Student: The target is the TnpV protein from Bacillota.

Target sequence: MKSLYEELNGSYIEIGDVKIPALMSVDTNYEIGFWGQRHKAYLKENHRVIYYNLLTKGKLNSYLHKIDNRAKEQYDLIVKLFSESQGITEELKAENQMLWVQKMNNISNQAREIIYKEIIATKLKMIQKHK

Starting minibinder: DMAMLRAIKFIKRARVPPSLLRRAVRAALRRIRNAPDPESPEGQARVLAKLERRLKRLLARGGEGTPEDDEADDD

This is the structural model for those sequences.
């Protein structure tokens, strides 16, 4: 009798000397952009237990997709807050496009730094209680 | 959305300095990163609510305190 794993063209991934079943068709449906890929690298280097737990449960890509969306949403929030609070306007863009670009690039750089430090390369804890 | 407009109006009316805004945003994001659903629309509104609360506290203190103080407080 074929398992569900075999019916889905299941495959194994090798991690060191160990073979682990992979449900690639389900987990690979999630797109992972700029932030998600960077968080993946961070997890793989700094939180190996969490990384392999997510991978073996077939939840890595869905988790990274959520992180990617969160990072994009918070990035846009920061850019909007900073630009509006600093009065960077369409009028400035029309009068001095170079200065407008300079100010917006500075804000973009600050936003990327904040997102990286607070969302992407952040220390993760196993903060789960039985309840 | 309405939470974003409210936050922007508050920041402009209180004339929040850029450095204080940056500090408050970082603190708000740290407090939310362990939330059960970081993607949700409720998560975005929660960030903005935390941001406004943090800004009010920092303005009441005249901007005093250290980044460690920002991390230690959790309402």
């Amino acid at each position: 009798m074929k398992s569900l794993y075999e019916e889905l063209n299941g495959s194994y991934i090798e991690i060191g000397d160990v073979k682990i079943p992979a449900l690639m068709s389900v987990d690979t449906n999630y797109e992972i952009g700029f932030w998600g890929q960077r968080h993946k690298a961070y997890l793989k280097e700094n939180h190996r237990v969490i990384y392999y737990n997510l991978l073996t449960k077939g939840k890595l890509n869905s988790y990274l997709h959520k992180i990617d969306n969160r990072a994009k949403e918070q990035y846009d929030l920061i850019v909007k807050l900073f630009s509006e609070s600093q009065g960077i306007t369409e009028e400035l863009k029309a009068e001095n496009q170079m200065l407008w670009v300079q100010k917006m690039n500075n804000i973009s750089n600050q936003a990327r730094e904040i997102i990286y430090k607070e969302i992407i390369a952040t220390k993760l804890k196993m903060i789960q209680k039985h309840k | 959305d309405m939470a974003m407009l409210r936050a922007i109006k508050f920041i402009k009316r209180a004339r929040v300095p850029p450095s204080l805004l940056r500090r408050a945003v970082r603190a708000a994001l740290r407090r939310i990163r362990n939330a059960p659903d970081p993607e949700s629309p409720e998560g975005q509104a929660r960030v903005l609510a935390k941001l406004e609360r943090r800004l009010k506290r920092l303005l009441a203190r005249g901007g005093e305190g250290t980044p460690e103080d920002d991390e230690a407080d959790d309402d």

All structures and binding outcomes here are a model's predictions, not laboratory measurements.

Is the L21H, L29R variant predicted to bind more strongly than the starting design?

Tutor: No, far more weakly. In binder helix 2, L21 rests against target F82, and L29 against target Q74 and E118. The variant has no reliable placement. Losing hydrophobic packing is a plausible cause, though neither mutation is isolated.

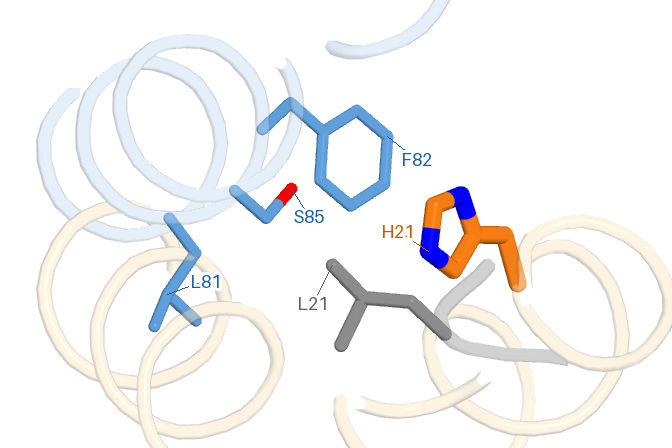
L21H overlaid on the earlier pose, with the old side chain gray, the new orange, and target L81, F82 and S85 blue. Throughout, dashed lines are the polar contacts of just the one model drawn; a bond that most other predictions lack is treated as absent in the text.

Student: How would I8V, L29E, E39I and L51K change engagement with the target?

Tutor: They greatly weaken predicted engagement, leaving no dependable pose. L29E puts a negative charge near target E118, and L51K puts a charge where leucine meets target L81; both may be unfavorable. The others alter contacts with target K80 and E84 (I8V), and K66 and N69 (E39I).

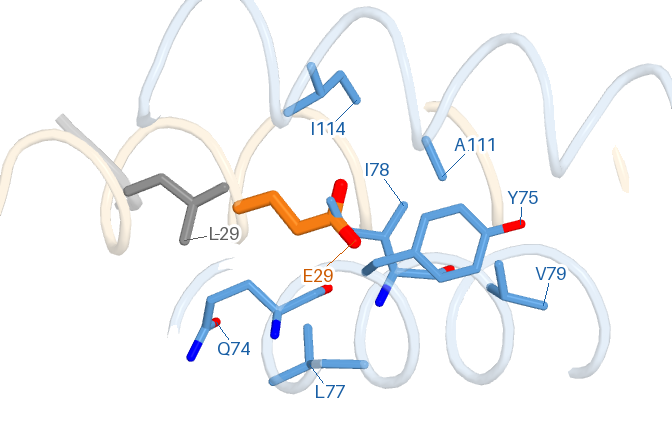
L29E overlaid on the earlier pose, near target Q74, I78 and I114.

Student: Are R22I, I32L, E39D and L48M together neutral for binding?

Tutor: No, they are predicted to be very detrimental. The original residues meet target I114, R70, the K66/N69 pair and L77, respectively. The mutations are mostly conservative, and without a trustworthy pose the loss is unexplained.

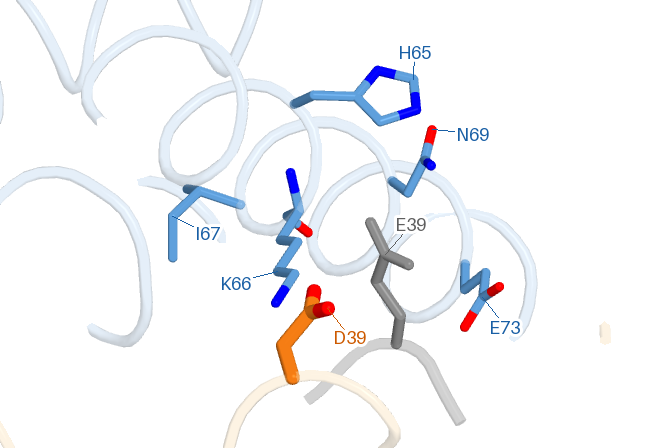
E39D overlaid on the earlier pose, near target K66, N69 and E73.

Student: Do R33T, E39G, G43E and L48M make a better binder?

Tutor: No, a worse one, as modelled. R33T trades a salt bridge to target E118 and a hydrogen bond to T122 for a backbone hydrogen bond with R70. Binder Q44 also loses its hydrogen bond to target Q74. Such losses apparently outweigh binder G39's backbone bond with target E73 and M48's added reach to target L81.

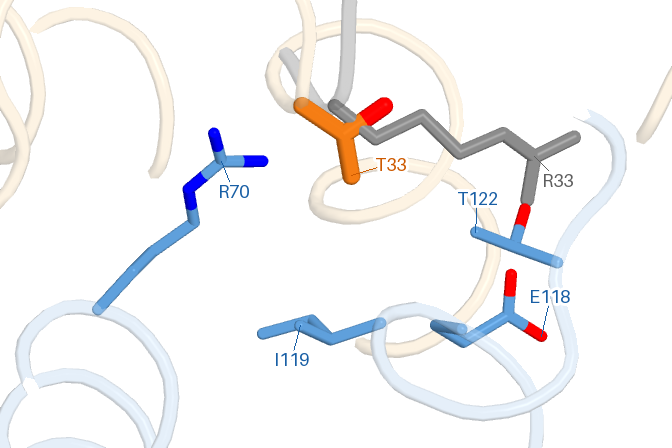
R33T with target R70, E118 and T122.

Student: Is the M4Q, L48Y variant stronger than the running best?

Tutor: No, it is predicted to be far weaker, with no credible pose. Binder M4 lies against target L77, K80 and L81, and binder L48 against L77. Polar glutamine and bulky tyrosine may fit this leucine patch poorly.

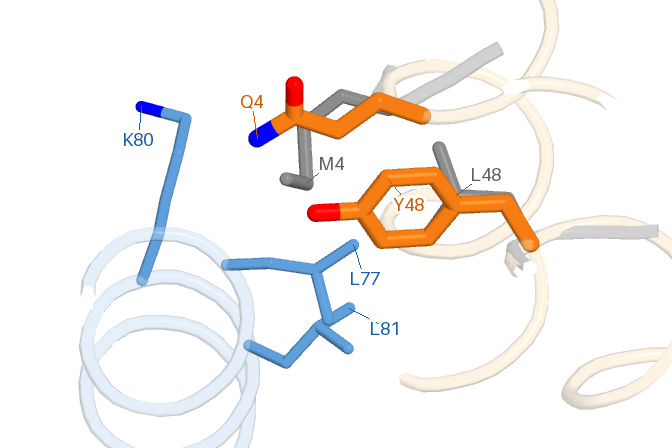
M4Q and L48Y overlaid on the earlier pose, near target L77, K80 and L81.

Student: How would M4Q, I32L and E39D change engagement?

Tutor: They weaken it in the prediction. Binder Q4 keeps target L77 but loses K80 and L81. The shorter binder D39 loses the hydrogen bond to target N69, and binder L32 only grazes target R70. The thinner contact may explain the decline.

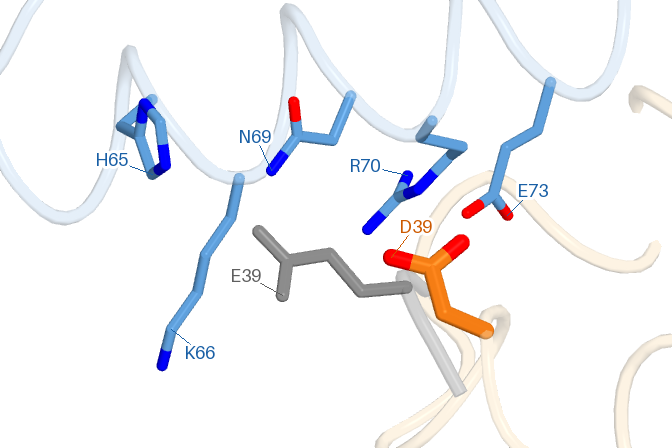
E39D with target K66, N69, R70 and E73.

Student: Is combining L5K, R22A and I32L neutral?

Tutor: No, it is predicted to be beneficial, and becomes the running best. R22A replaces a long, charged side chain on target I114 with a methyl group against target F82, which may suit that hydrophobic surface. Credit is uncertain, though binder K5 makes no steady contact and L32 only brushes target R70. Binder E39 loses its hydrogen bond to target N69.

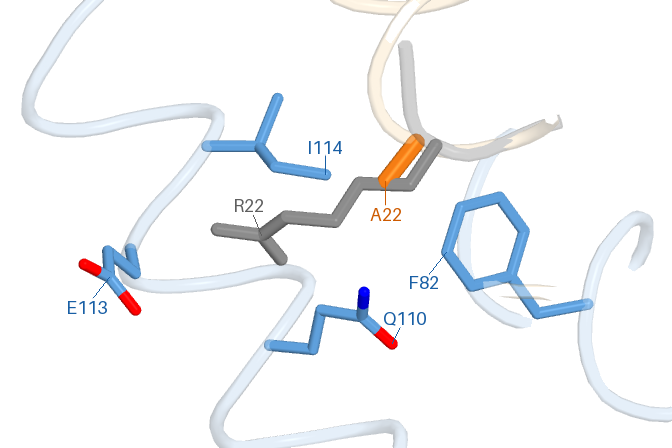
R22A with target F82 and I114.

Student: Do I11N, R26T, L29T and R33Q improve this binder?

Tutor: No, predicted binding is far worse, with no reliable pose. Binder I11 and L29, which cover target L81/S85 and Q74/E118, turn polar, and R26T removes a salt bridge to target E118. Losing packing and charge pairing together probably costs too much.

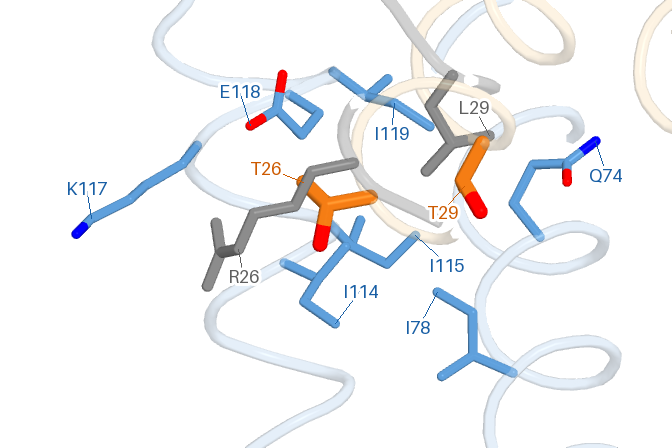
L29T and R26T overlaid on the earlier pose, near target Q74, I114 and E118.

Student: Is the R26N, P38M, Q44Y variant stronger than the running best?

Tutor: No, it is computed to be much weaker, and its placement is uncertain. Asparagine cannot reproduce binder R26's salt bridge to target E118 and may not reach I114. The other mutations could also matter: binder P38 sits against target R70, and Q44 skims target E73, Q74 and L77.

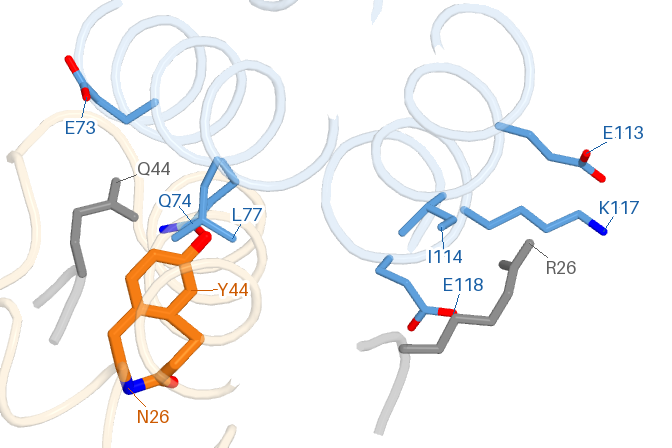
R26N and Q44Y overlaid on the earlier pose, near target L77, I114 and E118.

Student: What would D1S, E39D and Q44N do to engagement?

Tutor: They sharply weaken modelled engagement, leaving no convincing pose. In the running best, binder D1 has no steady contact, while E39 and Q44 only graze the surface around target E73. These contacts don't explain the drop.

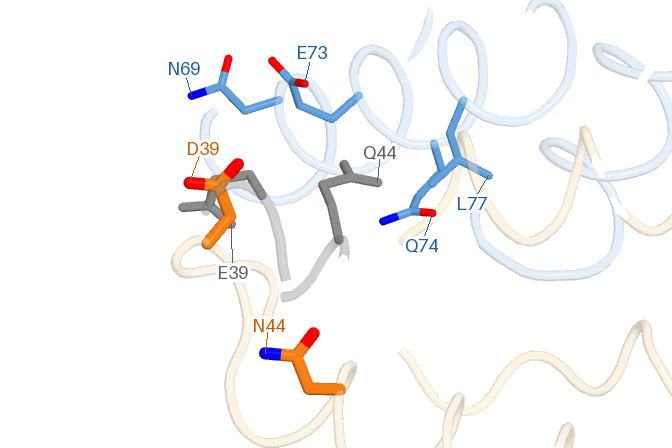
Q44N and E39D overlaid on the earlier pose, near target N69, E73, Q74 and L77.

Student: Are L32D, E39Y and L48V neutral?

Tutor: No, they are predicted to be detrimental. Binder Y39 gains packing against target K66 and R70, but D32 has no stable contact and the shorter V48 hardly reaches target L77. Binder R30 also loses its packing against target E118. The loop's gain seems not to repay the helices' losses.

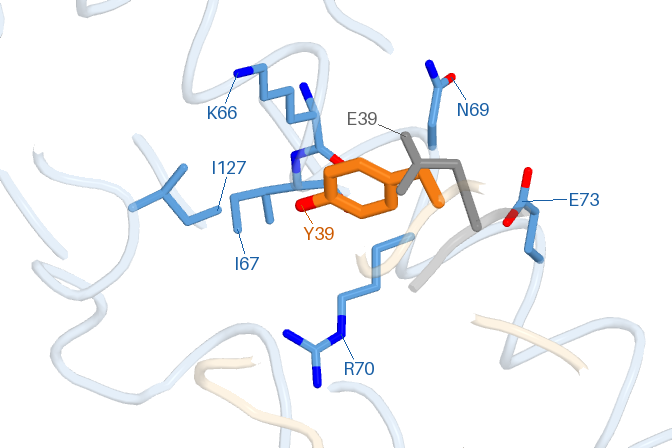
E39Y with target K66 and R70.

Student: Do R54F and D69E make a better binder?

Tutor: Yes, according to the prediction, and both join the running best. Binder position 54 is in helix 3 and 69 in helix 4. Neither steadily touches the target before or after, so contacts don't explain the gain.

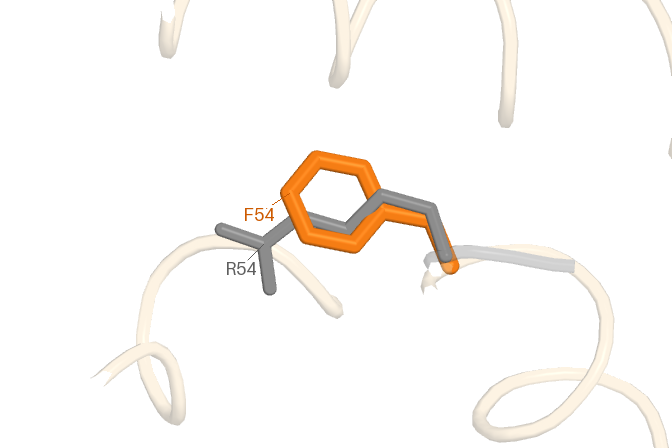
R54F, with no target residue close enough to draw.

Student: Is the R33H, Q44Y variant stronger than the running best?

Tutor: No, it is expected to be far weaker. Binder H33 meets target I119 but loses the E118 salt bridge, probably because histidine is shorter and mostly uncharged. Binder Y44 lies against target E73 and L77, without glutamine's hydrogen bond to the E73 backbone. The new packing seems a poor substitute for these polar links.

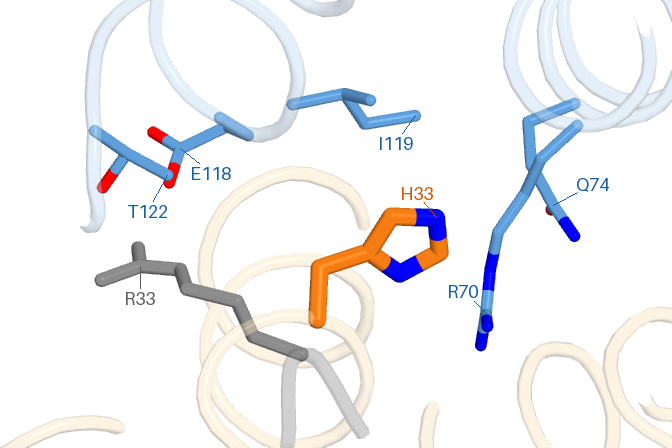
R33H with target E118, I119 and T122.

Student: How would A22G and L32T change engagement?

Tutor: They leave predicted engagement about unchanged, so the running best stays. Binder G22 only brushes target F82 and I114, and binder V25 loses its packing on F82. Binder T32 grazes target R70, as leucine does. Alanine's methyl group therefore looks dispensable.

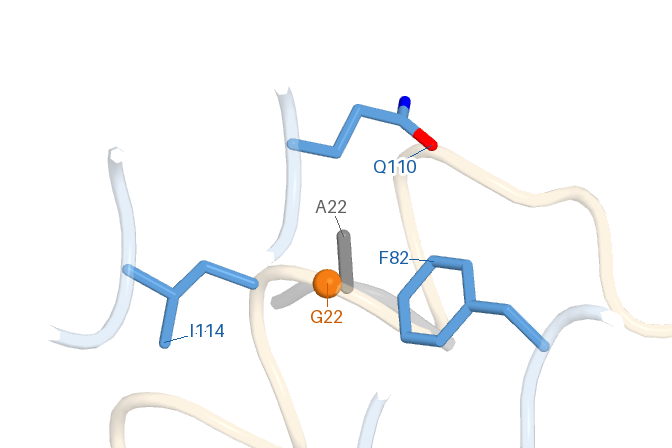
A22G with target F82, Q110 and I114.

Student: Is R26L with R33F a neutral change?

Tutor: No, it is predicted to be highly detrimental, with no dependable pose. Both binder arginines form salt bridges with target E118. Hydrophobic replacements cannot pair with that carboxylate, which likely explains the loss.

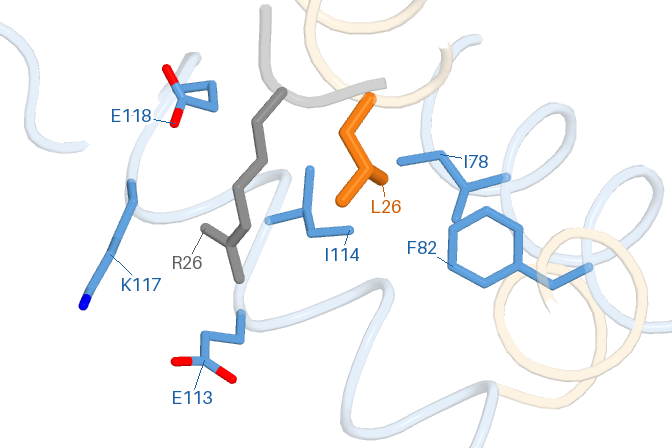
R26L overlaid on the earlier pose, near target I114, K117 and E118.

Student: Do A3L, M4F, E39D and L55I make a better binder?

Tutor: Yes, predicted binding improves, and this becomes the running best. The pose shifts: binder F4 lies against target Q74, L77 and I78, where methionine meets L77, K80 and L81. Binder K5 gains a salt bridge to target E73 and packing on L77. Binder I8 moves from target E84 to L81, while binder I11 leaves L81 and S85.

The aromatic ring may reseat helix 1, since the other mutated residues make no steady contact, but no variant isolates it.

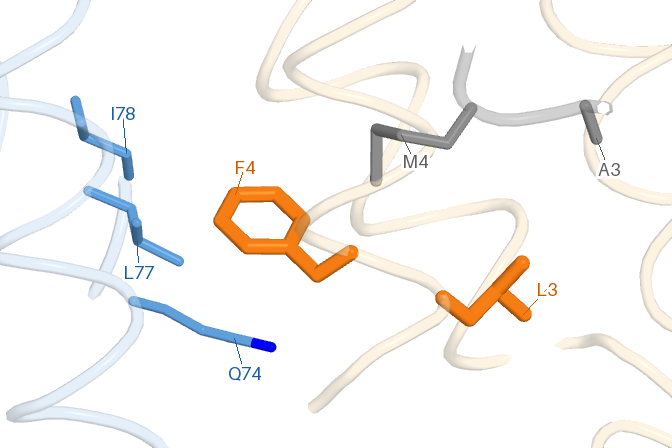
M4F and A3L near target Q74, L77 and I78, with the old binder overlaid on the new pose.

Student: Which design is best overall?

Tutor: That variant, which is predicted to bind far better than the start, with a confidently modelled interface. It carries A3L, M4F, L5K, R22A, I32L, E39D, R54F, L55I and D69E.

Final sequence: DMLFKRAIKFIKRARVPPSLLARAVRAALRRLRNAPDPDSPEGQARVLAKLERFIKRLLARGGEGTPEEDEADDD

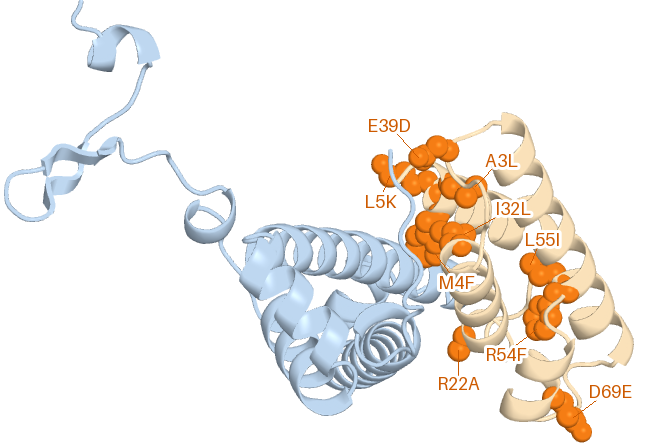
The final complex, with the target pale blue, the binder pale orange and side chains differing from the start as orange spheres.

Student: What does this target want from a binder?

Tutor: The predictions favor hydrophobic cover for target L77, I78, L81 and F82, supplied by binder F4, I8, L21 and V25, with a small residue sufficing at 22. They also favor arginines at binder positions 26, 30 and 33 around target E118, with binder L29 packed alongside. Binder K5 and K12 add salt bridges to target E73 and E84.

They disfavor replacing binder R26 or R33, or putting polar residues at 4 or 29. Every such variant fares worse, although each carries several mutations, so individual contributions remain inferences.